# Mutating an antibody Fv against TusB

The target was sulfurtransferase complex subunit TusB from Oceanospirillaceae.

Target sequence: MIVHTLFSDSPDTLSQVVAALLPGDVVLLAGDGCYQNARAKQVTPDADLFMLIEDARVRGVNDATARLISDTEWVTLTAESQQVMSWF

Starting Fv, numbered sequentially along each chain: VH: QVQLVQSGSEVKKPGASVKVSCKASGYTFTDYYISWVRQAPGQGLEWMGWIDIDYGIIKYGNNLQGRVTVTTDTSTATAYMEVRSLTSDDTAVYYCARGSFEDPEYDFDVWGQGTLVTVSS VL: DVVMTQSPLSLPVTLGQPASISCRSSQSLQLIGLGTQLNWFQQRPGQSPRRLIYKASNRASGVPDRFSGSGSGTTFTLKISRVEAEDVGIYYCMQDIDPPYTFGQGTKVEIK

Computed backbone of the complex, before any changes:
Amino acid sequence: MIVHTLFSDSPDTLSQVVAALLPGDVVLLAGDGCYQNARAKQVTPDADLFMLIEDARVRGVNDATARLISDTEWVTLTAESQQVMSWF
Amino acid sequence: QVQLVQSGSEVKKPGASVKVSCKASGYTFTDYYISWVRQAPGQGLEWMGWIDIDYGIIKYGNNLQGRVTVTTDTSTATAYMEVRSLTSDDTAVYYCARGSFEDPEYDFDVWGQGTLVTVSS
Amino acid sequence: DVVMTQSPLSLPVTLGQPASISCRSSQSLQLIGLGTQLNWFQQRPGQSPRRLIYKASNRASGVPDRFSGSGSGTTFTLKISRVEAEDVGIYYCMQDIDPPYTFGQGTKVEIK
């Protein structure tokens, strides 16, 4: 499985993630990607959708529709992945 | 050492509100979240919601139709749960339990002793 | 909401014998890379619940090794290898994959 890490608040970048997403891949919202959590939930209904809790905290993102994960869970997710793709 | 101590039992009339407290000790209150679970007499467990203390993120269960409010006071390390517009169906033991984002071993590992709320006319 | 279904709802057991409780979820509890979001709780008479198992198979701290959990996807089992008198109570499975978190109906374990 590939972890697609979205760092951008750009809808175009989210669209690129959706186009690259394969069955069994997951989406992780990080940095400014946290601002897209509601939209990402709508456009990736079949993928597990995660958001870094620390990045959401510092941005005041209180309406978490994505599953919040810790830095420890982020390390675990990366260790279980075949590849991480970062999207800016 | 690590404890959650809840407020005492309450008897309320229908239409009233109840506010249950859950005081934490023996750990850093802001590093964990608090879940609320209730159990009607002779019935199973029902998750009511949780509050993440640092983020202020709250999730509620689908029951109770917006009648529940959870809050915290970090200066006293205390979580609160208020149920408004009580009916006899709200008669239950109410539990708090701590949870952890960082370590799943510490998720739901400590429970309060329970608070019986009885709603009768 | 994710529906959790336990069987049996009543389980009379003989001291020293094994016991097994089943739990089924209405959807997969597997998170890719993060494991299975399934917990088992014990509630002894007159006490608060106590977590026995997390992530389907991990024993919580202080839980005797006669308790074990297994399963994946939608089907899960709690086993007690040799039932003791202190194991009397009600056992619940709970999913924490998606709020609202939901419990099974409970399985009452009694000594015959």

All structures and changes in binding described here were predicted, not measured.

## Heavy-chain Ile57→Thr, light-chain Leu31→Val

With Ile57→Thr in CDR-H2 and Leu31→Val in CDR-L1, the mutant ranked worse than the starting design. The isoleucine had rested against target Asn62, and the leucine against target Phe50 and Arg67. Smaller side chains may have loosened both patches, but the mutant had no reliable pose to inspect.

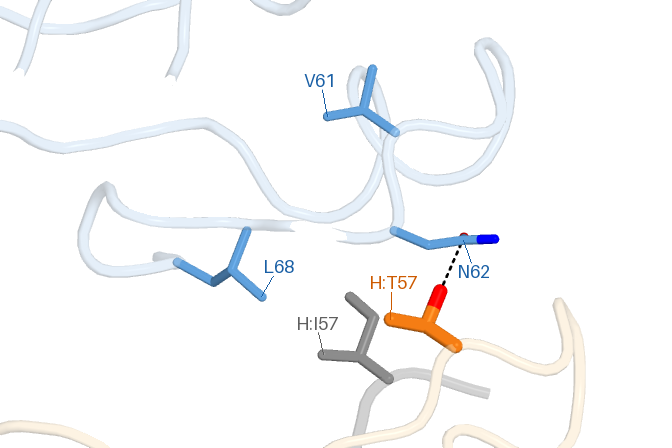
Heavy-chain Ile57→Thr near target Val61, Asn62 and Leu68, with the old side chain gray, the new one orange and target residues blue. The close-ups each come from a single predicted structure, whose polar contacts are dashed; some don't hold up in repeat predictions, and the text doesn't count them.

## Light-chain Gln37→Phe and Ile97→Val

Combining Gln37→Phe (CDR-L1) with Ile97→Val (CDR-L3) gave a mutant that ranked better and became the incumbent. Phenylalanine gave up glutamine's hydrogen bond to target Arg67 but still packed there, as aromatic rings often do against arginine. Valine kept the backbone hydrogen bond to that same residue.

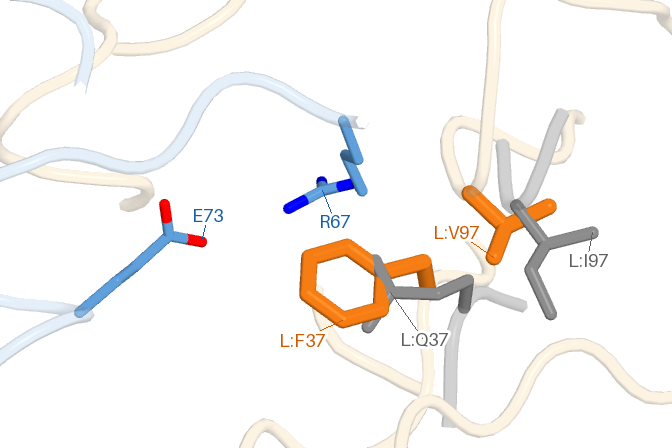
Light-chain Gln37→Phe and Ile97→Val with target Arg67 and Glu73.

## Heavy-chain Ile58→Leu, light-chain Gly33→Ala

Ile58→Leu (CDR-H2) plus Gly33→Ala (CDR-L1) ranked better, and both were kept. Position 58 only grazed target Asn62 either way. Glycine had brushed several residues, whereas alanine's methyl settled against Glu80 on a target helix. That may have offset light-chain Ile32 losing its backbone hydrogen bond to target Asp48.

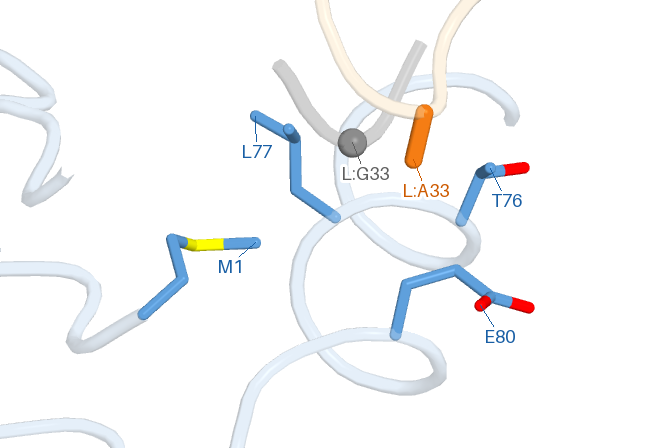
Light-chain Gly33→Ala among target Met1, Thr76, Leu77 and Glu80.

## Heavy-chain Ile53→Val, light-chain Ile32→Pro

The mutant carrying Ile53→Val (CDR-H2) and Ile32→Pro (CDR-L1) ranked better and took over. Heavy-chain position 53 had no lasting contact before or after. Proline exchanged isoleucine's contacts with target Phe50 and Leu77 for Val26 and Asp48, while light-chain Ala33 picked up Leu77. Its ring plausibly stiffened the loop in a useful shape.

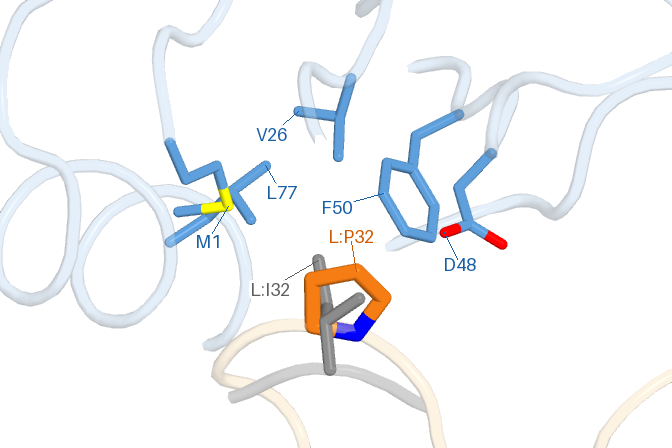
Light-chain Ile32→Pro with target Val26, Asp48, Phe50 and Leu77.

## Light-chain Leu31→Ser and Leu34→Asp

Two CDR-L1 mutations, Leu31→Ser and Leu34→Asp, ranked far worse together. Both leucines had covered target Phe50, with Leu34 also reaching Glu73 and Thr76. No dependable pose emerged, but polar side chains would suit that aromatic patch poorly, and aspartate could repel Glu73.

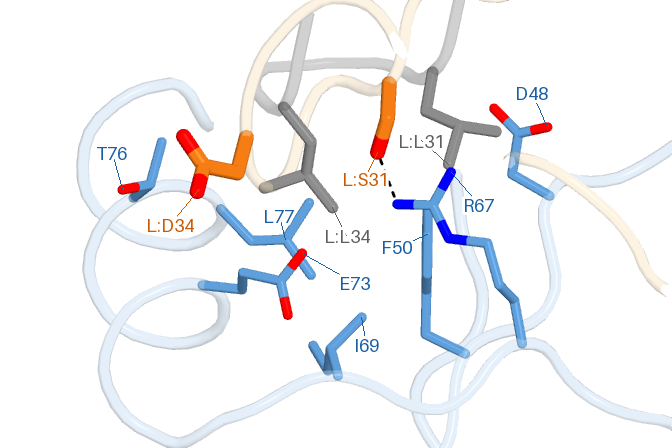
Light-chain Leu31→Ser and Leu34→Asp around target Phe50, Arg67, Glu73 and Thr76.

## Heavy-chain Ile57→Leu, light-chain Leu34→Tyr

Pairing Ile57→Leu with Leu34→Tyr produced a mutant that ranked far worse. Its placement was uncertain, so the new contacts were unknown. The isoleucine had only skimmed target Asn62, making the leucine's site between target Phe50, Glu73 and Thr76 the likelier problem. Tyrosine may have been too bulky there.

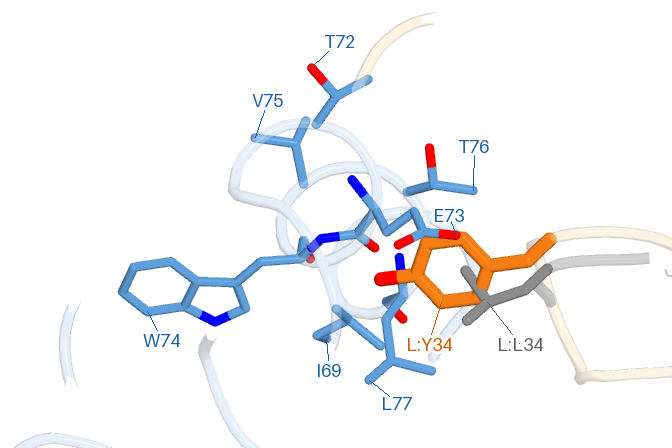
Light-chain Leu34→Tyr, overlaid on the earlier design's pose, beside target Glu73, Thr76 and Leu77.

## Heavy-chain Tyr55→Asp and Glu102→Leu

Tyr55→Asp in CDR-H2 with Glu102→Leu in CDR-H3 ranked worse. Aspartate still touched target Arg57, but offered less surface than the ring and formed no salt bridge. Leucine could not keep glutamate's hydrogen bond to target Thr72 and merely brushed Ser70.

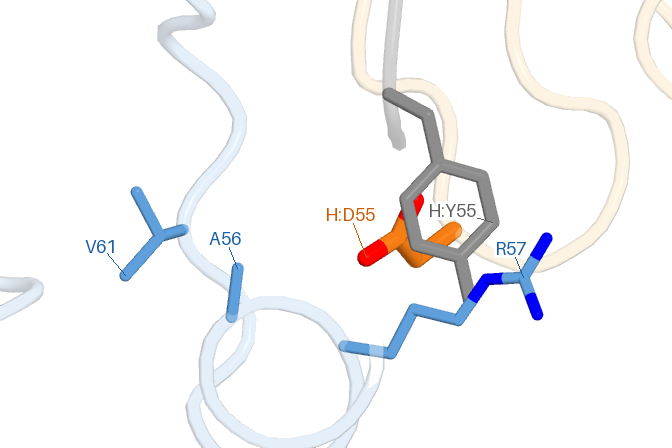
Heavy-chain Tyr55→Asp near target Ala56, Arg57 and Val61, with the old binder overlaid on the new pose.

## Heavy-chain Glu102→Phe, light-chain Phe37→Gln

When Glu102→Phe accompanied the reversion Phe37→Gln, the mutant ranked worse. The new ring lay against target Ile53 and Ser70, at the cost of the Thr72 hydrogen bond. Glutamine regained its bond to target Arg67, but light-chain Leu31, Ala33 and Leu34 each shed a contact, perhaps outweighing the gains.

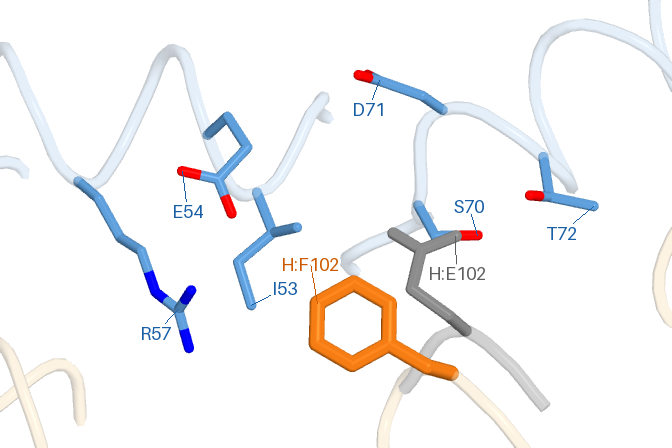
Heavy-chain Glu102→Phe among target Ile53, Ser70 and Thr72.

## Heavy-chain Glu102→Ala, light-chain Leu31→Phe

The combination of Glu102→Ala and Leu31→Phe ranked far worse. Alanine also forfeited the bond to target Thr72. Phenylalanine kept target Phe50 but swapped Arg67 for Asp48, and light-chain Pro32 came away from Val26 and Asp48, suggesting that the larger ring had displaced its neighbor.

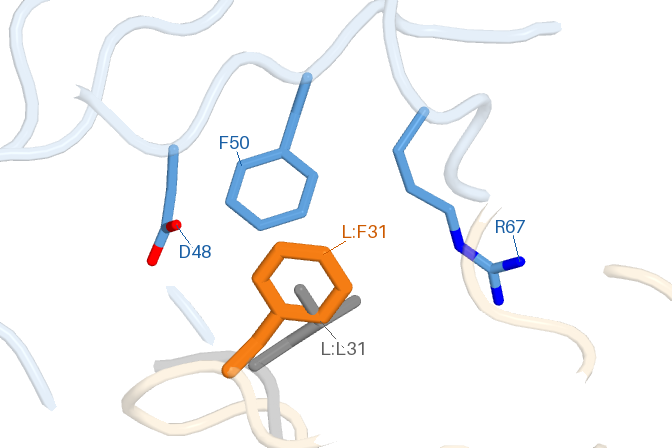
Light-chain Leu31→Phe with target Asp48, Phe50 and Arg67.

## Heavy-chain Phe101→Trp, light-chain Ala33→Thr

With Phe101→Trp (CDR-H3) and Ala33→Thr (CDR-L1), the design ranked worse. Tryptophan retained target Ile53, added Leu68 and hydrogen-bonded through its backbone to Ser70. Threonine held target Glu80 but lost Leu77. Its branched side chain may have fitted poorly, though the contacts did not clearly explain the decline.

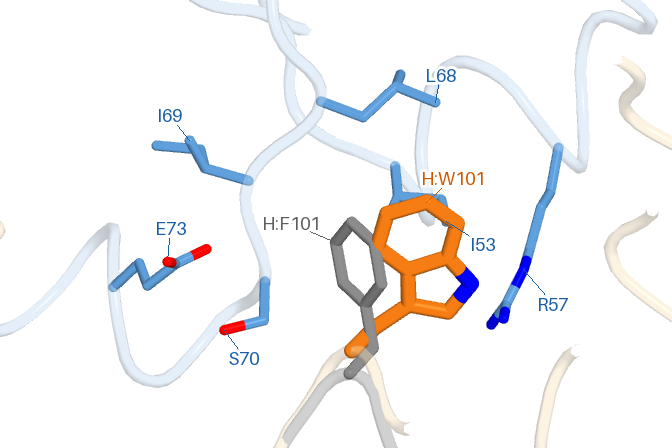
Heavy-chain Phe101→Trp beside target Ile53, Leu68 and Ser70.

## Heavy-chain Tyr55→Phe, light-chain Pro32→Ser

Tyr55→Phe alongside Pro32→Ser ranked worse. Phenylalanine stayed against target Arg57. Serine left target Val26, touched Phe50 and hydrogen-bonded to Asp48 through both backbone and side chain. Those bonds apparently did not repay the loss of proline's rigidity, tyrosine's hydroxyl, or both.

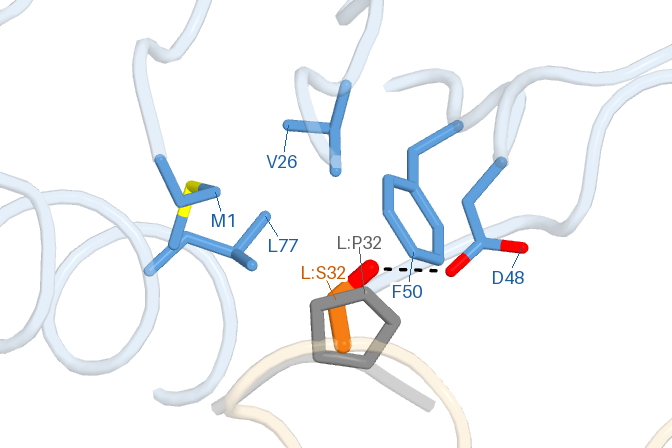
Light-chain Pro32→Ser near target Val26, Asp48 and Phe50.

## Heavy-chain Asp107→Lys, light-chain Phe37→Gln and Pro100→Thr

Together, Asp107→Lys (CDR-H3), Phe37→Gln (CDR-L1) and Pro100→Thr (CDR-L3) ranked far better, and all entered the incumbent. Glutamine again hydrogen-bonded to target Arg67, and heavy-chain Ile57 gained target Ala56 and Arg57. Position 100 stayed clear of the target, while lysine put a positive charge near Arg67, normally a drawback. The contacts hardly accounted for so large a gain; the loops may have settled differently.

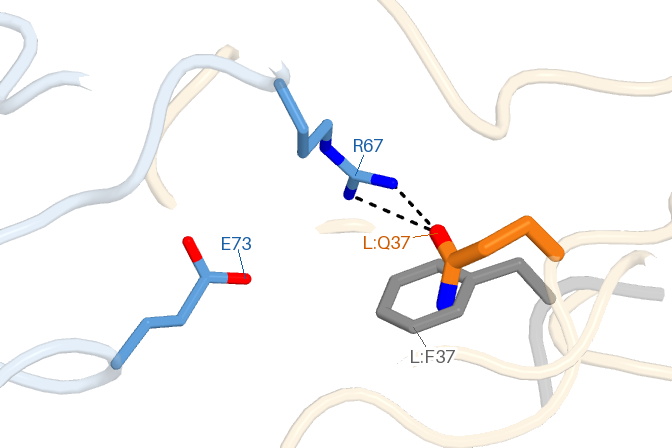
Light-chain Phe37→Gln with target Arg67 and Glu73.

## Heavy-chain Leu58→Lys, light-chain Pro32→Gly

Introducing Leu58→Lys and Pro32→Gly yielded a mutant that ranked far worse. Lysine lost leucine's packing on target Asn62, and the backbone pairing shifted from target Asp63 to Asn62 and Ala64. Heavy-chain Lys59 lost its own bond to Ala64. Glycine abandoned target Val26 and Asp48 and probably left CDR-L1 floppier.

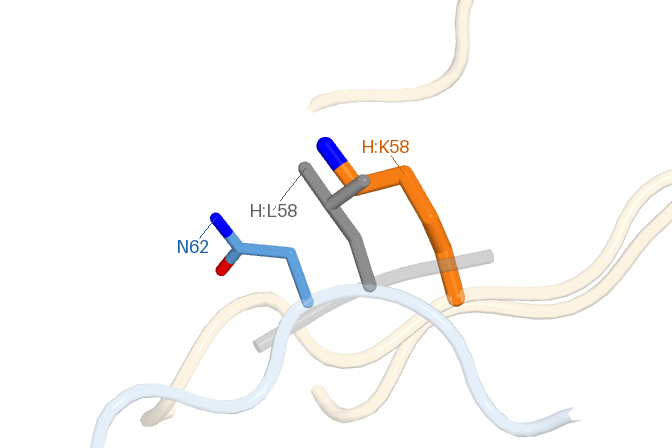
Heavy-chain Leu58→Lys beside target Asn62.

## Heavy-chain Tyr55→Ile, light-chain Leu31→Val

The Tyr55→Ile and Leu31→Val mutant ranked far worse. Isoleucine kept target Arg57 but lost Val58, and valine kept Phe50 but lost Arg67. Each shorter side chain seemed unable to span both partners. Heavy-chain Lys59 also lost its hydrogen bond to the target Ala64 backbone.

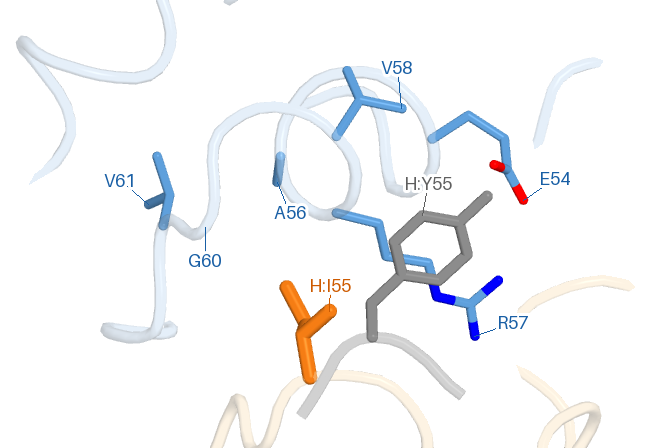
Heavy-chain Tyr55→Ile near target Arg57 and Val58.

## Light-chain Gln37→Phe and Asp98→Gly

Restoring the ring with Gln37→Phe while adding Asp98→Gly (CDR-L3) ranked better, and both were carried forward. Packing replaced the hydrogen bond to target Arg67, and light-chain Val97 recovered its backbone bond to that arginine, although light-chain Leu31 and Leu34 lost touch with it. Aspartate had only grazed target Thr65 and Arg67, so glycine sacrificed little and may have let the loop relax.

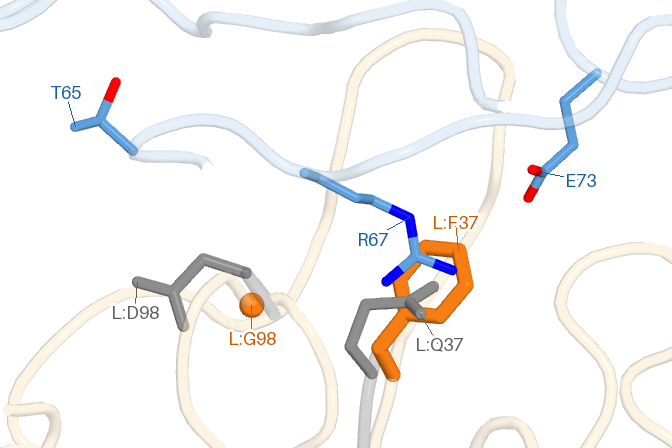
Light-chain Gln37→Phe and Asp98→Gly with target Thr65, Arg67 and Glu73.

## Heavy-chain Asp52→Trp, light-chain Ala33→Tyr

Asp52→Trp (CDR-H2) combined with Ala33→Tyr (CDR-L1) ranked far worse. Tryptophan reached target Ile53 but gave up aspartate's salt bridge to Arg57. Heavy-chain Asp54 took over that bridge, yet heavy-chain Tyr55 and Ile57 lost packing on the same helix, suggesting crowding. The new tyrosine traded target Leu77 for Met1 and hydrogen-bonded to the Glu80 backbone.

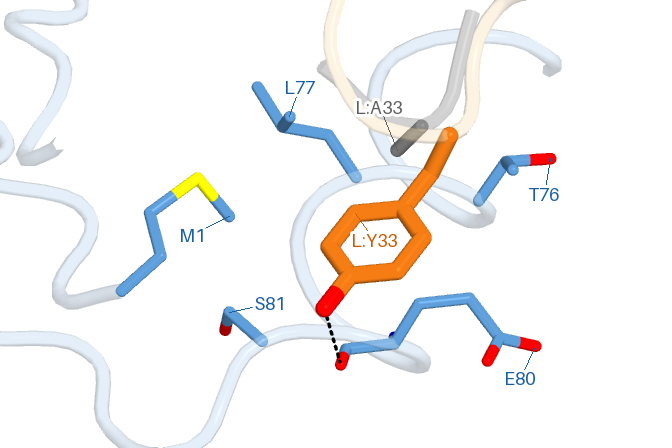
Light-chain Ala33→Tyr among target Met1, Leu77 and Glu80.

## The final design and what TusB wants

The best design came from the Gln37→Phe and Asp98→Gly mutant. It ranked far better than the start, with a confidently predicted interface. It carried heavy-chain Ile53→Val, Ile58→Leu and Asp107→Lys, plus light-chain Ile32→Pro, Gly33→Ala, Gln37→Phe, Ile97→Val, Asp98→Gly and Pro100→Thr.

Final sequence: VH: QVQLVQSGSEVKKPGASVKVSCKASGYTFTDYYISWVRQAPGQGLEWMGWIDVDYGILKYGNNLQGRVTVTTDTSTATAYMEVRSLTSDDTAVYYCARGSFEDPEYKFDVWGQGTLVTVSS VL: DVVMTQSPLSLPVTLGQPASISCRSSQSLQLPALGTFLNWFQQRPGQSPRRLIYKASNRASGVPDRFSGSGSGTTFTLKISRVEAEDVGIYYCMQDVGPTYTFGQGTKVEIK

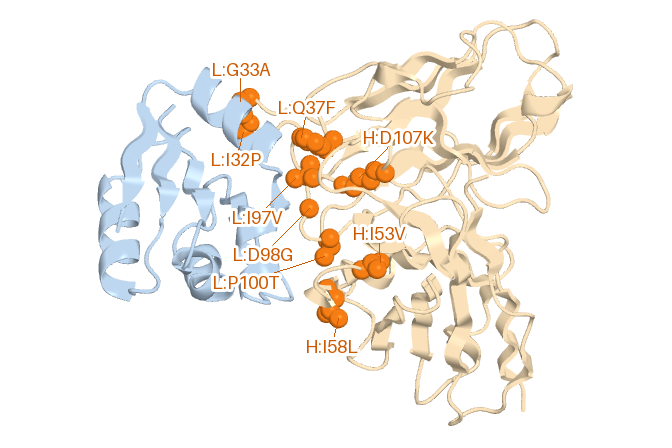
The final complex, with the target pale blue, the binder pale orange and side chains that differ from the start as orange spheres.

Mutations always came in groups, so single-position preferences remain inferences. On the light chain, the predictions favored leucines at 31 and 34 over target Phe50, proline at 32 against Val26 and Asp48, and a small alanine at 33 against Leu77 and Glu80. Target Arg67 took backbone hydrogen bonds from light-chain positions 96 and 97, and either phenylalanine or glutamine at 37, depending on the accompanying mutations.

On the heavy chain, they favored acidic Asp52 and Glu102, both finally salt-bridged to target Arg57, with aromatic Tyr55 and aliphatic Ile57 packed alongside. Heavy-chain Leu58 and Lys59 held the target's Asn62–Ala64 loop, and heavy-chain Phe101 covered target Ile53 and Leu68.

The predictions argued against resizing the light-chain leucines or making them polar, loosening light-chain Pro32, enlarging light-chain Ala33, or replacing heavy-chain Tyr55 or the two acids. Extra hydrogen bonds or bulk did not rescue mutants that disturbed this fit.